Researcher: The target is a bacterial CheW-like domain-containing protein.

Target sequence: MKGDKIIIALDAGKFAIQTTAVAGVVEVEKLPFLPGRAGFVTGIISFRNEPVAVVDLAMALGDFSPAERSTHKVIVLRDKGRTLGMDIGEAALSFLWDEEIGGKTTDEKGLFTSGRIYAKDSTIEIIDWPALFNETSRMLTTEENVKKSPNS

Starting minibinder: NLDFLSNDEFFRGKSLEDKMSLFLQAILNLLEFLLKQATYEEGKRIFKNIYKLMKGIFRDYGISEEAGKRIMKDFGKAFAKRFGFPDDLPDFVD

Predicted complex (target, then binder):
């Protein structure tokens, strides 16, 4: 079944992404681990035999202590020059038509959100995945000083 | 058309060094959009920042300095080739 948007239900709230940005969903039991030096970049996946960097959506949204999970759903986002894996962990997702979601959309920008849908009984934040992609690229390429651990 | 794929078989049996090389390849693919109009000086700065990041990661995983340099020299060649820069980026790996 297809829809206009994917709705992602995190503990922090509901989020939406345009289905046209979605190249696929990859389910993994365990991501290859990367050290925390890459911020919310938590690993890589293979998608169509290419390695794709993966960001943890909850971490990107400010939850830096997500529970360890037995499986991960990674939404592969792609347009004509960008590919990014967005790990939603075990969060519920739905594919919905705009008519099924309802509500009024506004252009209220956050750090990684570009607007909101004020649906009947919920507020859904629209993910700005180009902003997430750009910050991921900047974070990987502009670290001038590696943060030293306070533990020695 | 949405596919749910098993990913674990792709990574089964790959060494830590192979995974680091795959991570660098993923970075390279990410950078295509950022660097398509970049100058060589911008590209060089970005390469040096990635090297700084990777030195920390290599240390955390116990990858020897010599193995890390080998990985980064190979990455420097791929970086220069992908973006059409002079093939001197490996020279910054000391």
């Amino acid at each position: 079944m297809k829809g206009d948007k994917i709705i992602i239900a995190l503990d922090a709230g509901k989020f939406a992404i345009q289905t046209t940005a979605v190249a696929g969903v990859v389910e993994v039991e365990k991501l290859p681990f990367l050290p925390g030096r890459a911020g919310f970049v938590t690993g890589i996946i293979s998608f169509r035999n290419e390695p794709v960097a993966v960001v943890d959506l909850a971490m990107a949204l400010g939850d830096f202590s997500p529970a360890e999970r037995s499986t991960h759903k990674v939404i592969v986002l792609r347009d004509k020059g960008r590919t990014l894996g967005m790990d939603i962990g075990e969060a519920a997702l739905s594919f919905l038509w705009d008519e099924e979601i309802g509500g009024k959309t506004t252009d209220e920008k956050g750090l990684f959100t570009s607007g909101r849908i004020y649906a009947k009984d919920s507020t859904i934040e629209i993910i700005d995945w180009p902003a997430l992609f750009n910050e991921t690229s900047r974070m990987l390429t502009t670290e001038e000083n590696v943060k030293k651990s306070p533990n020695s | 058309n949405l596919d749910f794929l098993s990913n674990d078989e792709f990574f089964r049996g790959k060494s830590l060094e192979d995974k680091m090389s795959l991570f660098l390849q993923a970075i390279l693919n990410l950078l295509e959009f950022l660097l398509k109009q970049a100058t060589y000086e911008e590209g060089k700065r970005i390469f040096k920042n990635i090297y700084k990041l990777m030195k920390g990661i290599f240390r955390d995983y116990g990858i020897s300095e010599e193995a890390g340099k080998r990985i980064m020299k190979d990455f420097g060649k791929a970086f220069a080739k992908r973006f059409g820069f002079p093939d001197d980026l490996p020279d910054f790996v000391d």

Modeller: All structures and effects on binding here are a model's predictions, not measurements.

Researcher: If we swap A to R at binder position 26, does the hold on the target change?

Modeller: Yes, it is predicted to weaken sharply. Binder A26, in helix 2, nestles against target P51, V52 and A53. With arginine, no reliable bound structure emerges, probably because a long, charged side chain cannot fit this snug, nonpolar spot. The starting design stays the parent.

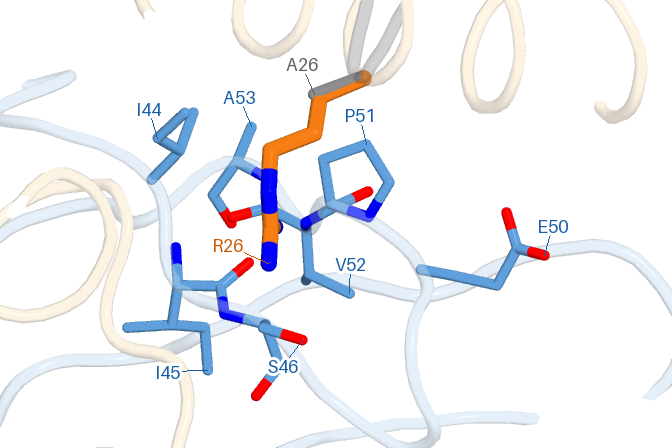
A to R at position 26, overlaid on the parent's pose near target P51, V52 and A53, with the old side chain gray, the new one orange and target residues blue. Only one of the repeated predictions is pictured each time, with dashes for its possible hydrogen bonds; only those that persist from model to model count as bonds in the text.

Researcher: Evaluate N to R at position 29, K to L at 52 and L to D at 53 against the parent.

Modeller: The variant probably underperforms it. In helix 3, binder L53 rests on target R37 and L140, and aspartate loses both. Positions 29 and 52 only graze the target to begin with. Losing the greasy leucine is a plausible cause, though it is not isolated.

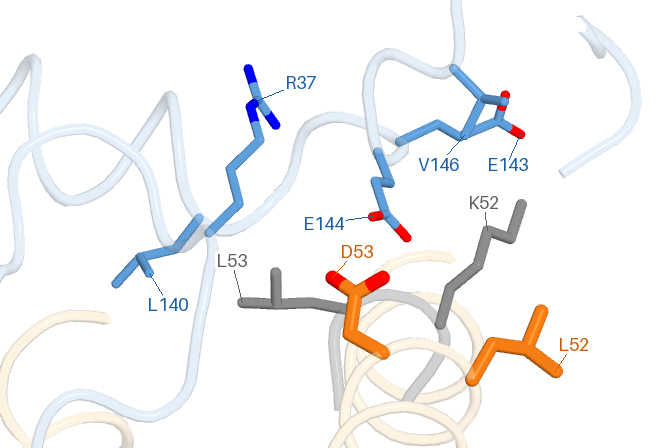
L to D at position 53 and K to L at 52, with target R37, L140 and E143.

Researcher: Would you expect N to T at position 7, D to T at 8, F to I at 23 and N to S at 49 to loosen the hold?

Modeller: Yes, the prediction is a looser hold. Binder N7, in helix 1, hydrogen-bonds to the backbone of target S46 and lies against V26, V28 and I45. Threonine trades all that for target K30. Binder position 23 also shifts from target I44 to L34, so either loss could matter.

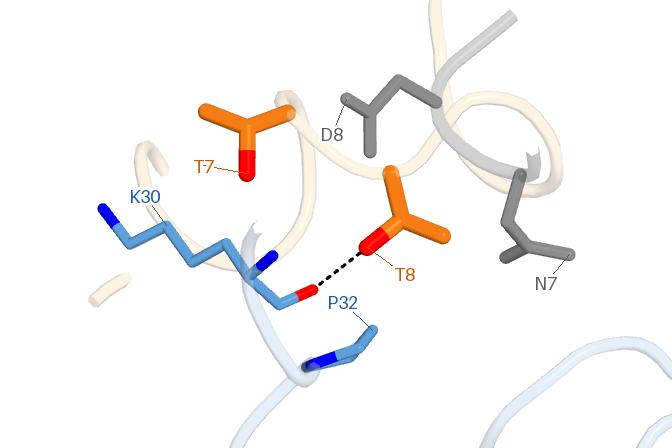
N to T at position 7 and D to T at 8, with the parent overlaid on the new pose near target K30 and P32.

Researcher: With N to Y at position 7, L to I at 22, Q to S at 25 and N to R at 49, does the binder hold any differently?

Modeller: Yes, its predicted hold is much weaker. Binder Y7 gives up the bond to target S46 and leans on P32, while the shorter binder S25 hardly reaches target P51. Tyrosine may be too bulky for the asparagine's niche, but the other swaps could share the blame.

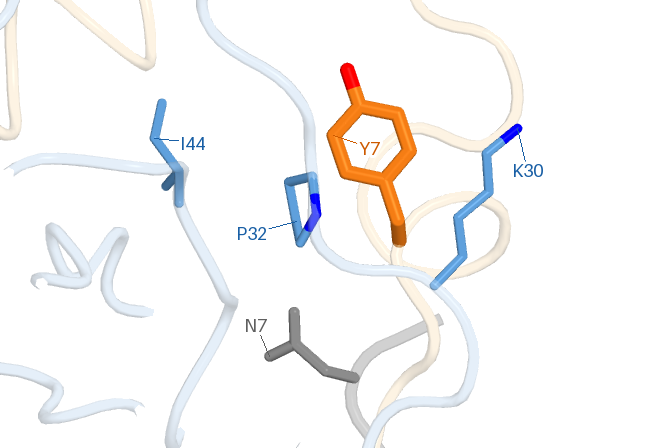
N to Y at position 7, with the parent overlaid on the new pose near target K30, P32 and I44.

Researcher: How do F to R at position 23, L to F at 53 and Y to F at 61 compare with the parent?

Modeller: They probably fall far short, and no convincing complex forms. In the parent, binder F23 covers target I44, binder L53 meets target R37 and L140, and binder Y61 meets target F33 and P35. I suspect the charge placed against nonpolar I44 most.

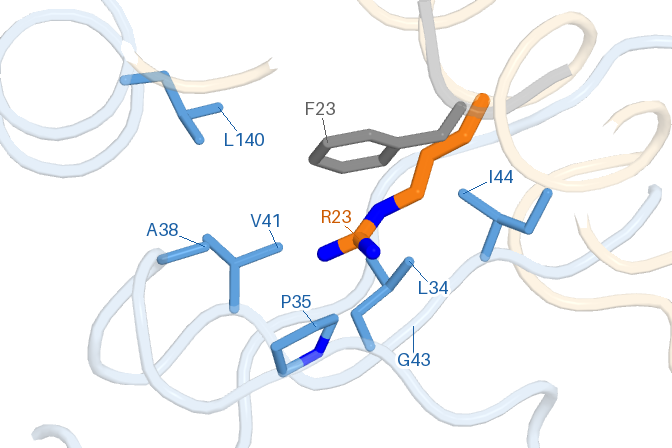
F to R at position 23, overlaid on the parent's pose near target P35, V41 and I44.

Researcher: Should D to S at position 8, A to K at 26 and N to Q at 49 loosen the hold?

Modeller: Yes, greatly, in the prediction, which finds no dependable pose. Lysine replaces the binder's small alanine against target P51, V52 and A53. Since arginine alone has the same effect there, crowding at position 26 is the likely explanation.

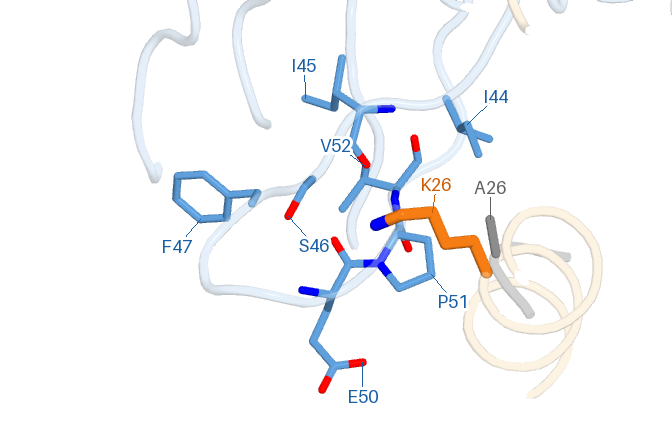
A to K at position 26, overlaid on the parent's pose near target I44, P51 and V52.

Researcher: Does swapping Y to V at position 61 change the hold?

Modeller: Not really; it is predicted to be about the same. Valine loses target F33 but keeps P35, which binder D60 now touches too. The ring seems dispensable at this spot in helix 3. The parent is unchanged.

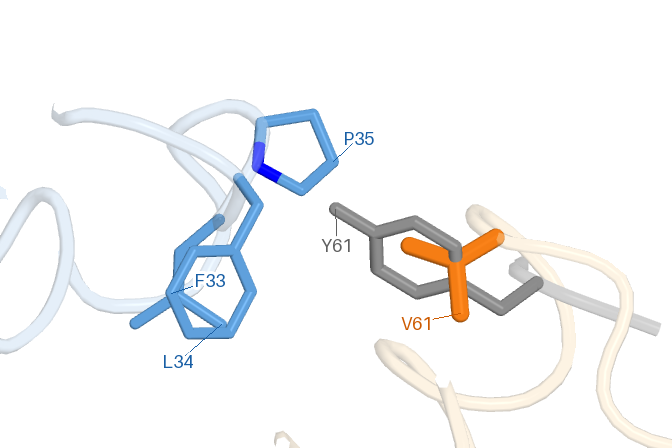
Y to V at position 61, with target F33, L34 and P35.

Researcher: Evaluate F to Y at position 11, K to A at 52 and D to Y at 60.

Modeller: Together they probably do far worse than the parent. Binder F11 sits on target P32, I44 and I45, whereas tyrosine keeps only I44, perhaps because its hydroxyl suits that nonpolar patch poorly. Binder Y60 also forfeits aspartate's salt bridge with target R37. Either could be costly.

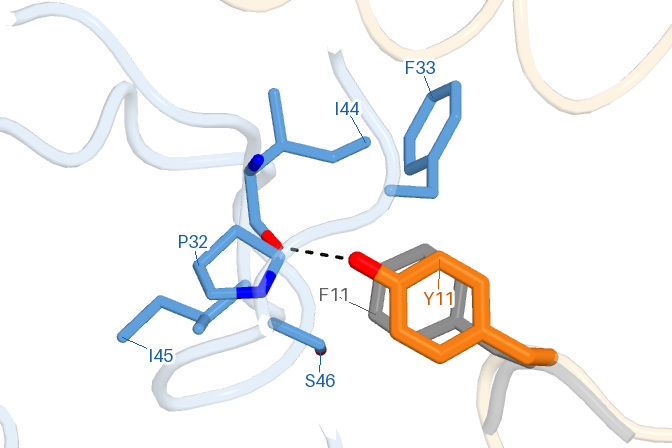
F to Y at position 11, with target P32, I44 and I45.

Researcher: Would you expect a looser hold from F to M at position 23, N to D at 49, K to V at 52 and D to N at 60?

Modeller: Yes, far looser, with no trustworthy modelled pose. The binder loses its ring on target I44 and the charge that pairs with target R37. Binder N49 donates a hydrogen bond to the backbone of target T141, which an aspartate side chain normally cannot do. These effects cannot be separated.

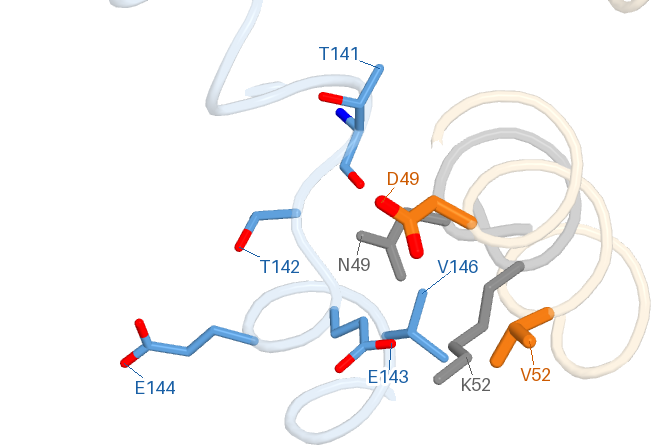
N to D at position 49 and K to V at 52, with target T141, T142 and E143.

Researcher: If we swap L to D at position 5, does the binder hold differently?

Modeller: Yes, it is predicted to hold better, and this becomes the parent. Binder L5 shares a backbone hydrogen bond with target E27, while D5 has no lasting contact. Binder F10 gains target N49 and binder F11 gains target S46, though binder N7 loses target I45. Helix 1 may settle more comfortably, but the contacts do not fully explain the gain.

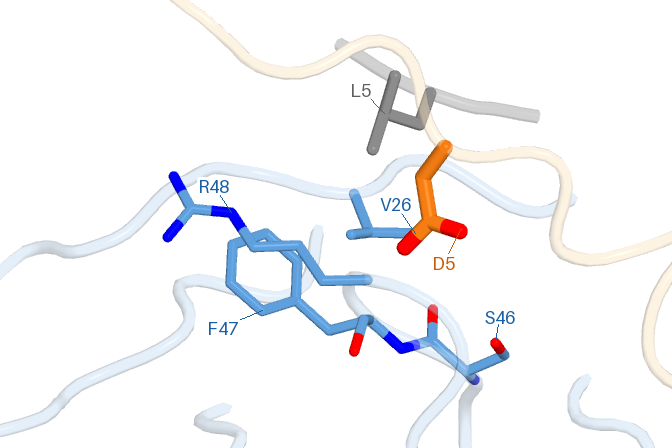
L to D at position 5, with target V26, S46, F47 and R48.

Researcher: Evaluate G to E at position 56 against this parent.

Modeller: It probably underperforms. The backbone of binder G56, in helix 3, hydrogen-bonds to target R37. Glutamate lies against that arginine but loses the bond and forms no salt bridge. In this setting, a nearby opposite charge apparently does not make up the loss.

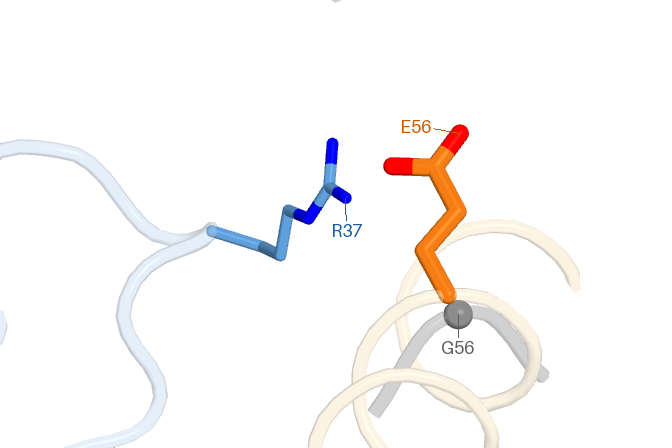
G to E at position 56, with target R37.

Researcher: Would N to A at position 29, L to W at 30 and D to E at 60 loosen the hold?

Modeller: Yes, I expect a large loss. Binder W30 keeps leucine's contacts with target F133, T136 and S137, adds A53, L84 and L140, and bonds to the T83 backbone. Binder E60 keeps the salt bridge. However, binder L31 leaves target T141, and binder G56 and I57 leave target R37. The big ring may wedge its neighbours away.

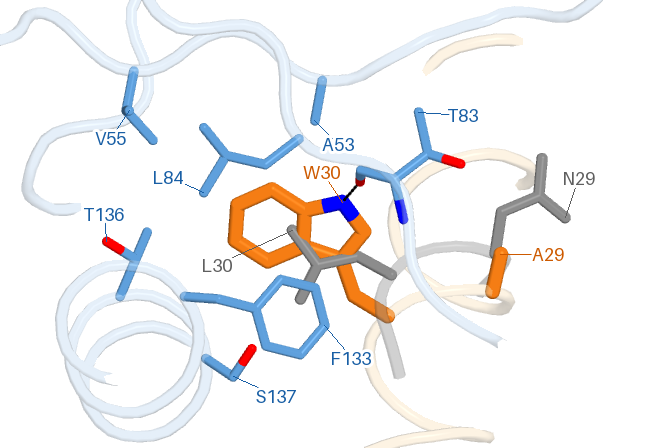
L to W at position 30 and N to A at 29, with target A53, T83, L84 and F133.

Researcher: Does the hold change with N to Q at position 7, F to Y at 11, M to A at 20 and F to H at 23?

Modeller: Yes, the computed hold is much poorer. Binder Q7 preserves the bond to target S46, but binder Y11 retains only target P32, and binder A20 loses target F33. Binder H23 keeps target I44 while losing phenylalanine's contacts with F33, P35 and V41. Making both rings more polar plausibly hurts on this greasy surface.

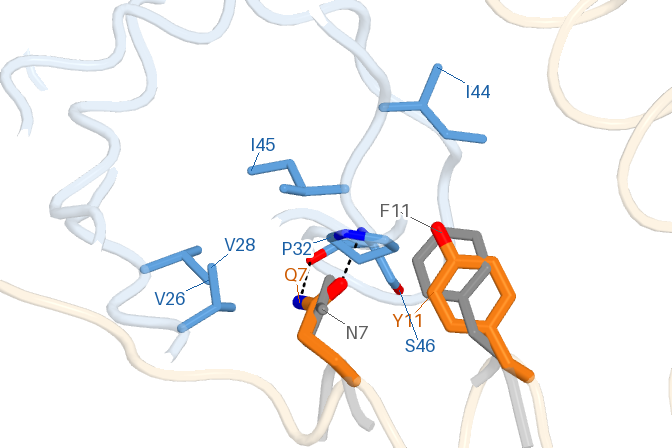
N to Q at position 7 and F to Y at 11, with target V28, P32, I44 and S46.

Researcher: How do M to A at position 20, L to E at 34 and G to E at 56 compare with the parent?

Modeller: They probably outperform it, and all are carried forward. Binder E34 hydrogen-bonds to target S137, which leucine only brushes. Binder N29 gains a backbone bond with target T83, and binder L30 reaches target L84. Binder A20 and E56 make only glancing contact. Since E56 alone is unfavorable, context seems to matter, and helix 2 may now sit better.

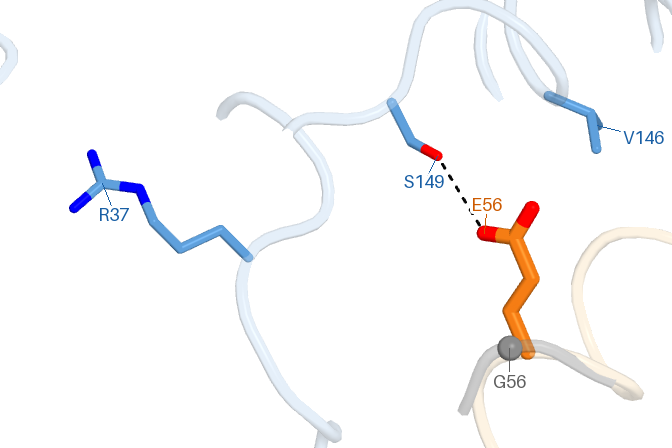
G to E at position 56, with target R37, V146 and S149.

Researcher: Would you expect Q to V at position 25, L to Y at 31, N to S at 49 and Y to F at 61 to loosen the hold?

Modeller: Yes, markedly, as modelled. Binder Y31 adds hydrogen bonds to target S137 and T141, but binder S49 loses target T142 and E143. Binder F61 loses target F33 and tyrosine's bond to the target L34 backbone. Binder E34 and I46 also lose their partners, so the larger residue at 31 may disturb its surroundings.

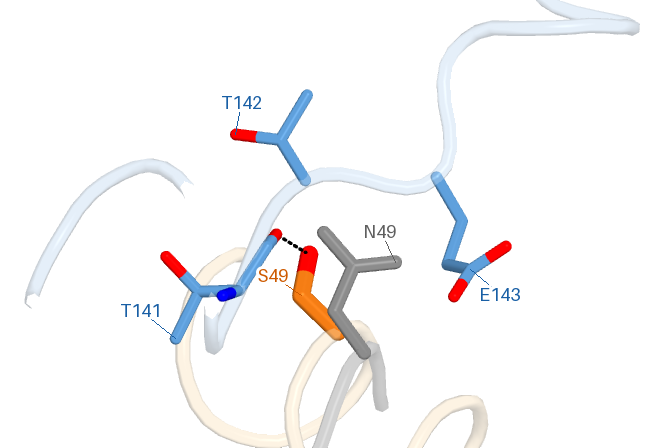
N to S at position 49, with target T141, T142 and E143.

Researcher: If we swap F to S at position 4, K to L at 19, F to D at 33 and Y to Q at 61, is the hold any different?

Modeller: Yes, it is predicted to improve, making this the parent. Binder L19 extends lysine's contact with target F33 to P32. Binder D33 stays beside target K80 and R82, where a negative charge should suit, although no salt bridge appears. Binder Q61 keeps the bond to the target L34 backbone, and binder S4 only skims target E27. No single swap can take the credit.

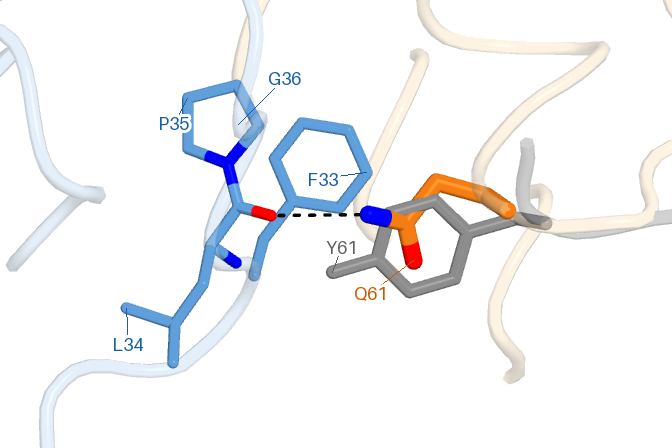
Y to Q at position 61, with target F33, L34 and P35.

Researcher: Evaluate S to Y at position 4, I to V at 27, L to Q at 31 and E to A at 32.

Modeller: They probably underperform the parent. Binder Q31 adds hydrogen bonds to target S137, but binder A32 loses target G81, and binder N29 loses its bonds to the target P51 and T83 backbones. Those losses along helix 2 may outweigh the gain.

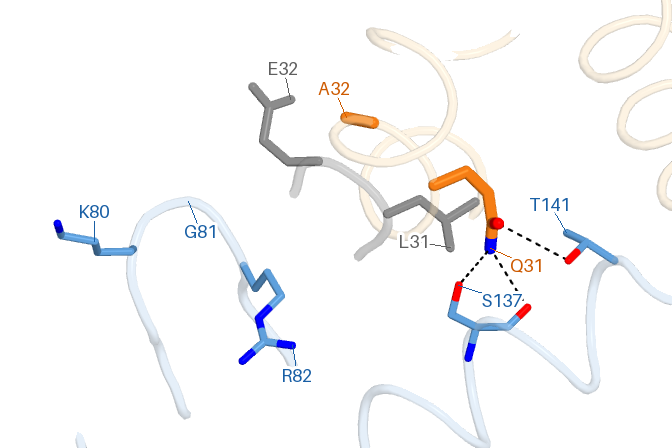
L to Q at position 31 and E to A at 32, with target G81, S137 and T141.

Researcher: Which design is best overall?

Modeller: The one from trial 16, which also carries the swaps from trials 10 and 14. It is predicted to bind far better than the start, with a confidently modelled interface.

Final sequence: NLDSDSNDEFFRGKSLEDLASLFLQAILNLLEDELKQATYEEGKRIFKNIYKLMKEIFRDQGISEEAGKRIMKDFGKAFAKRFGFPDDLPDFVD

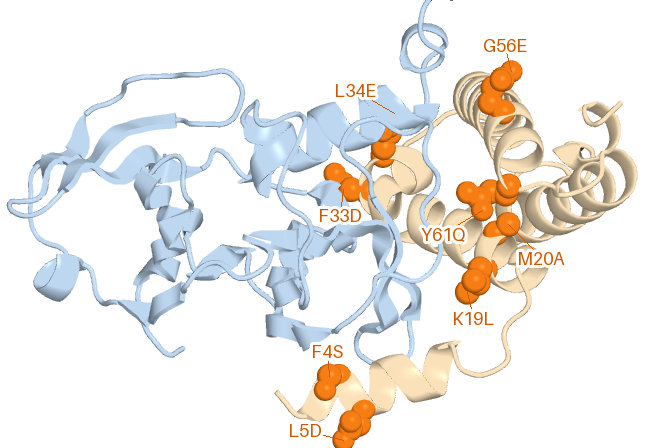
The final complex, with the target pale blue, the binder pale orange and side chains that differ from the start as orange spheres.

Researcher: What does this target want from a binder?

Modeller: The predictions favor a nonpolar centre: binder F11, L19 and F23 over the target patch around P32, F33 and I44, a small A26 against target P51 to A53, and leucines at 30, 31 and 53 toward target F133, T141 and R37 respectively.

Around it, they favor binder N7, N29, N49 and Q61 hydrogen-bonding to the target backbone, though 61 tolerates valine. Charges pair at the edge, with binder D60 and E56 on target R37 and binder K52 on target E143, but E56 appears in an improved design only alongside other swaps.

They disfavor long, charged residues at binder position 26 and, less certainly because those swaps come in groups, polar replacements at 11, 23 and 53, bulky rings at 7, 30 and 31, and losing the acid at 60. Extra contacts at one position seem not to pay when its neighbours lose theirs.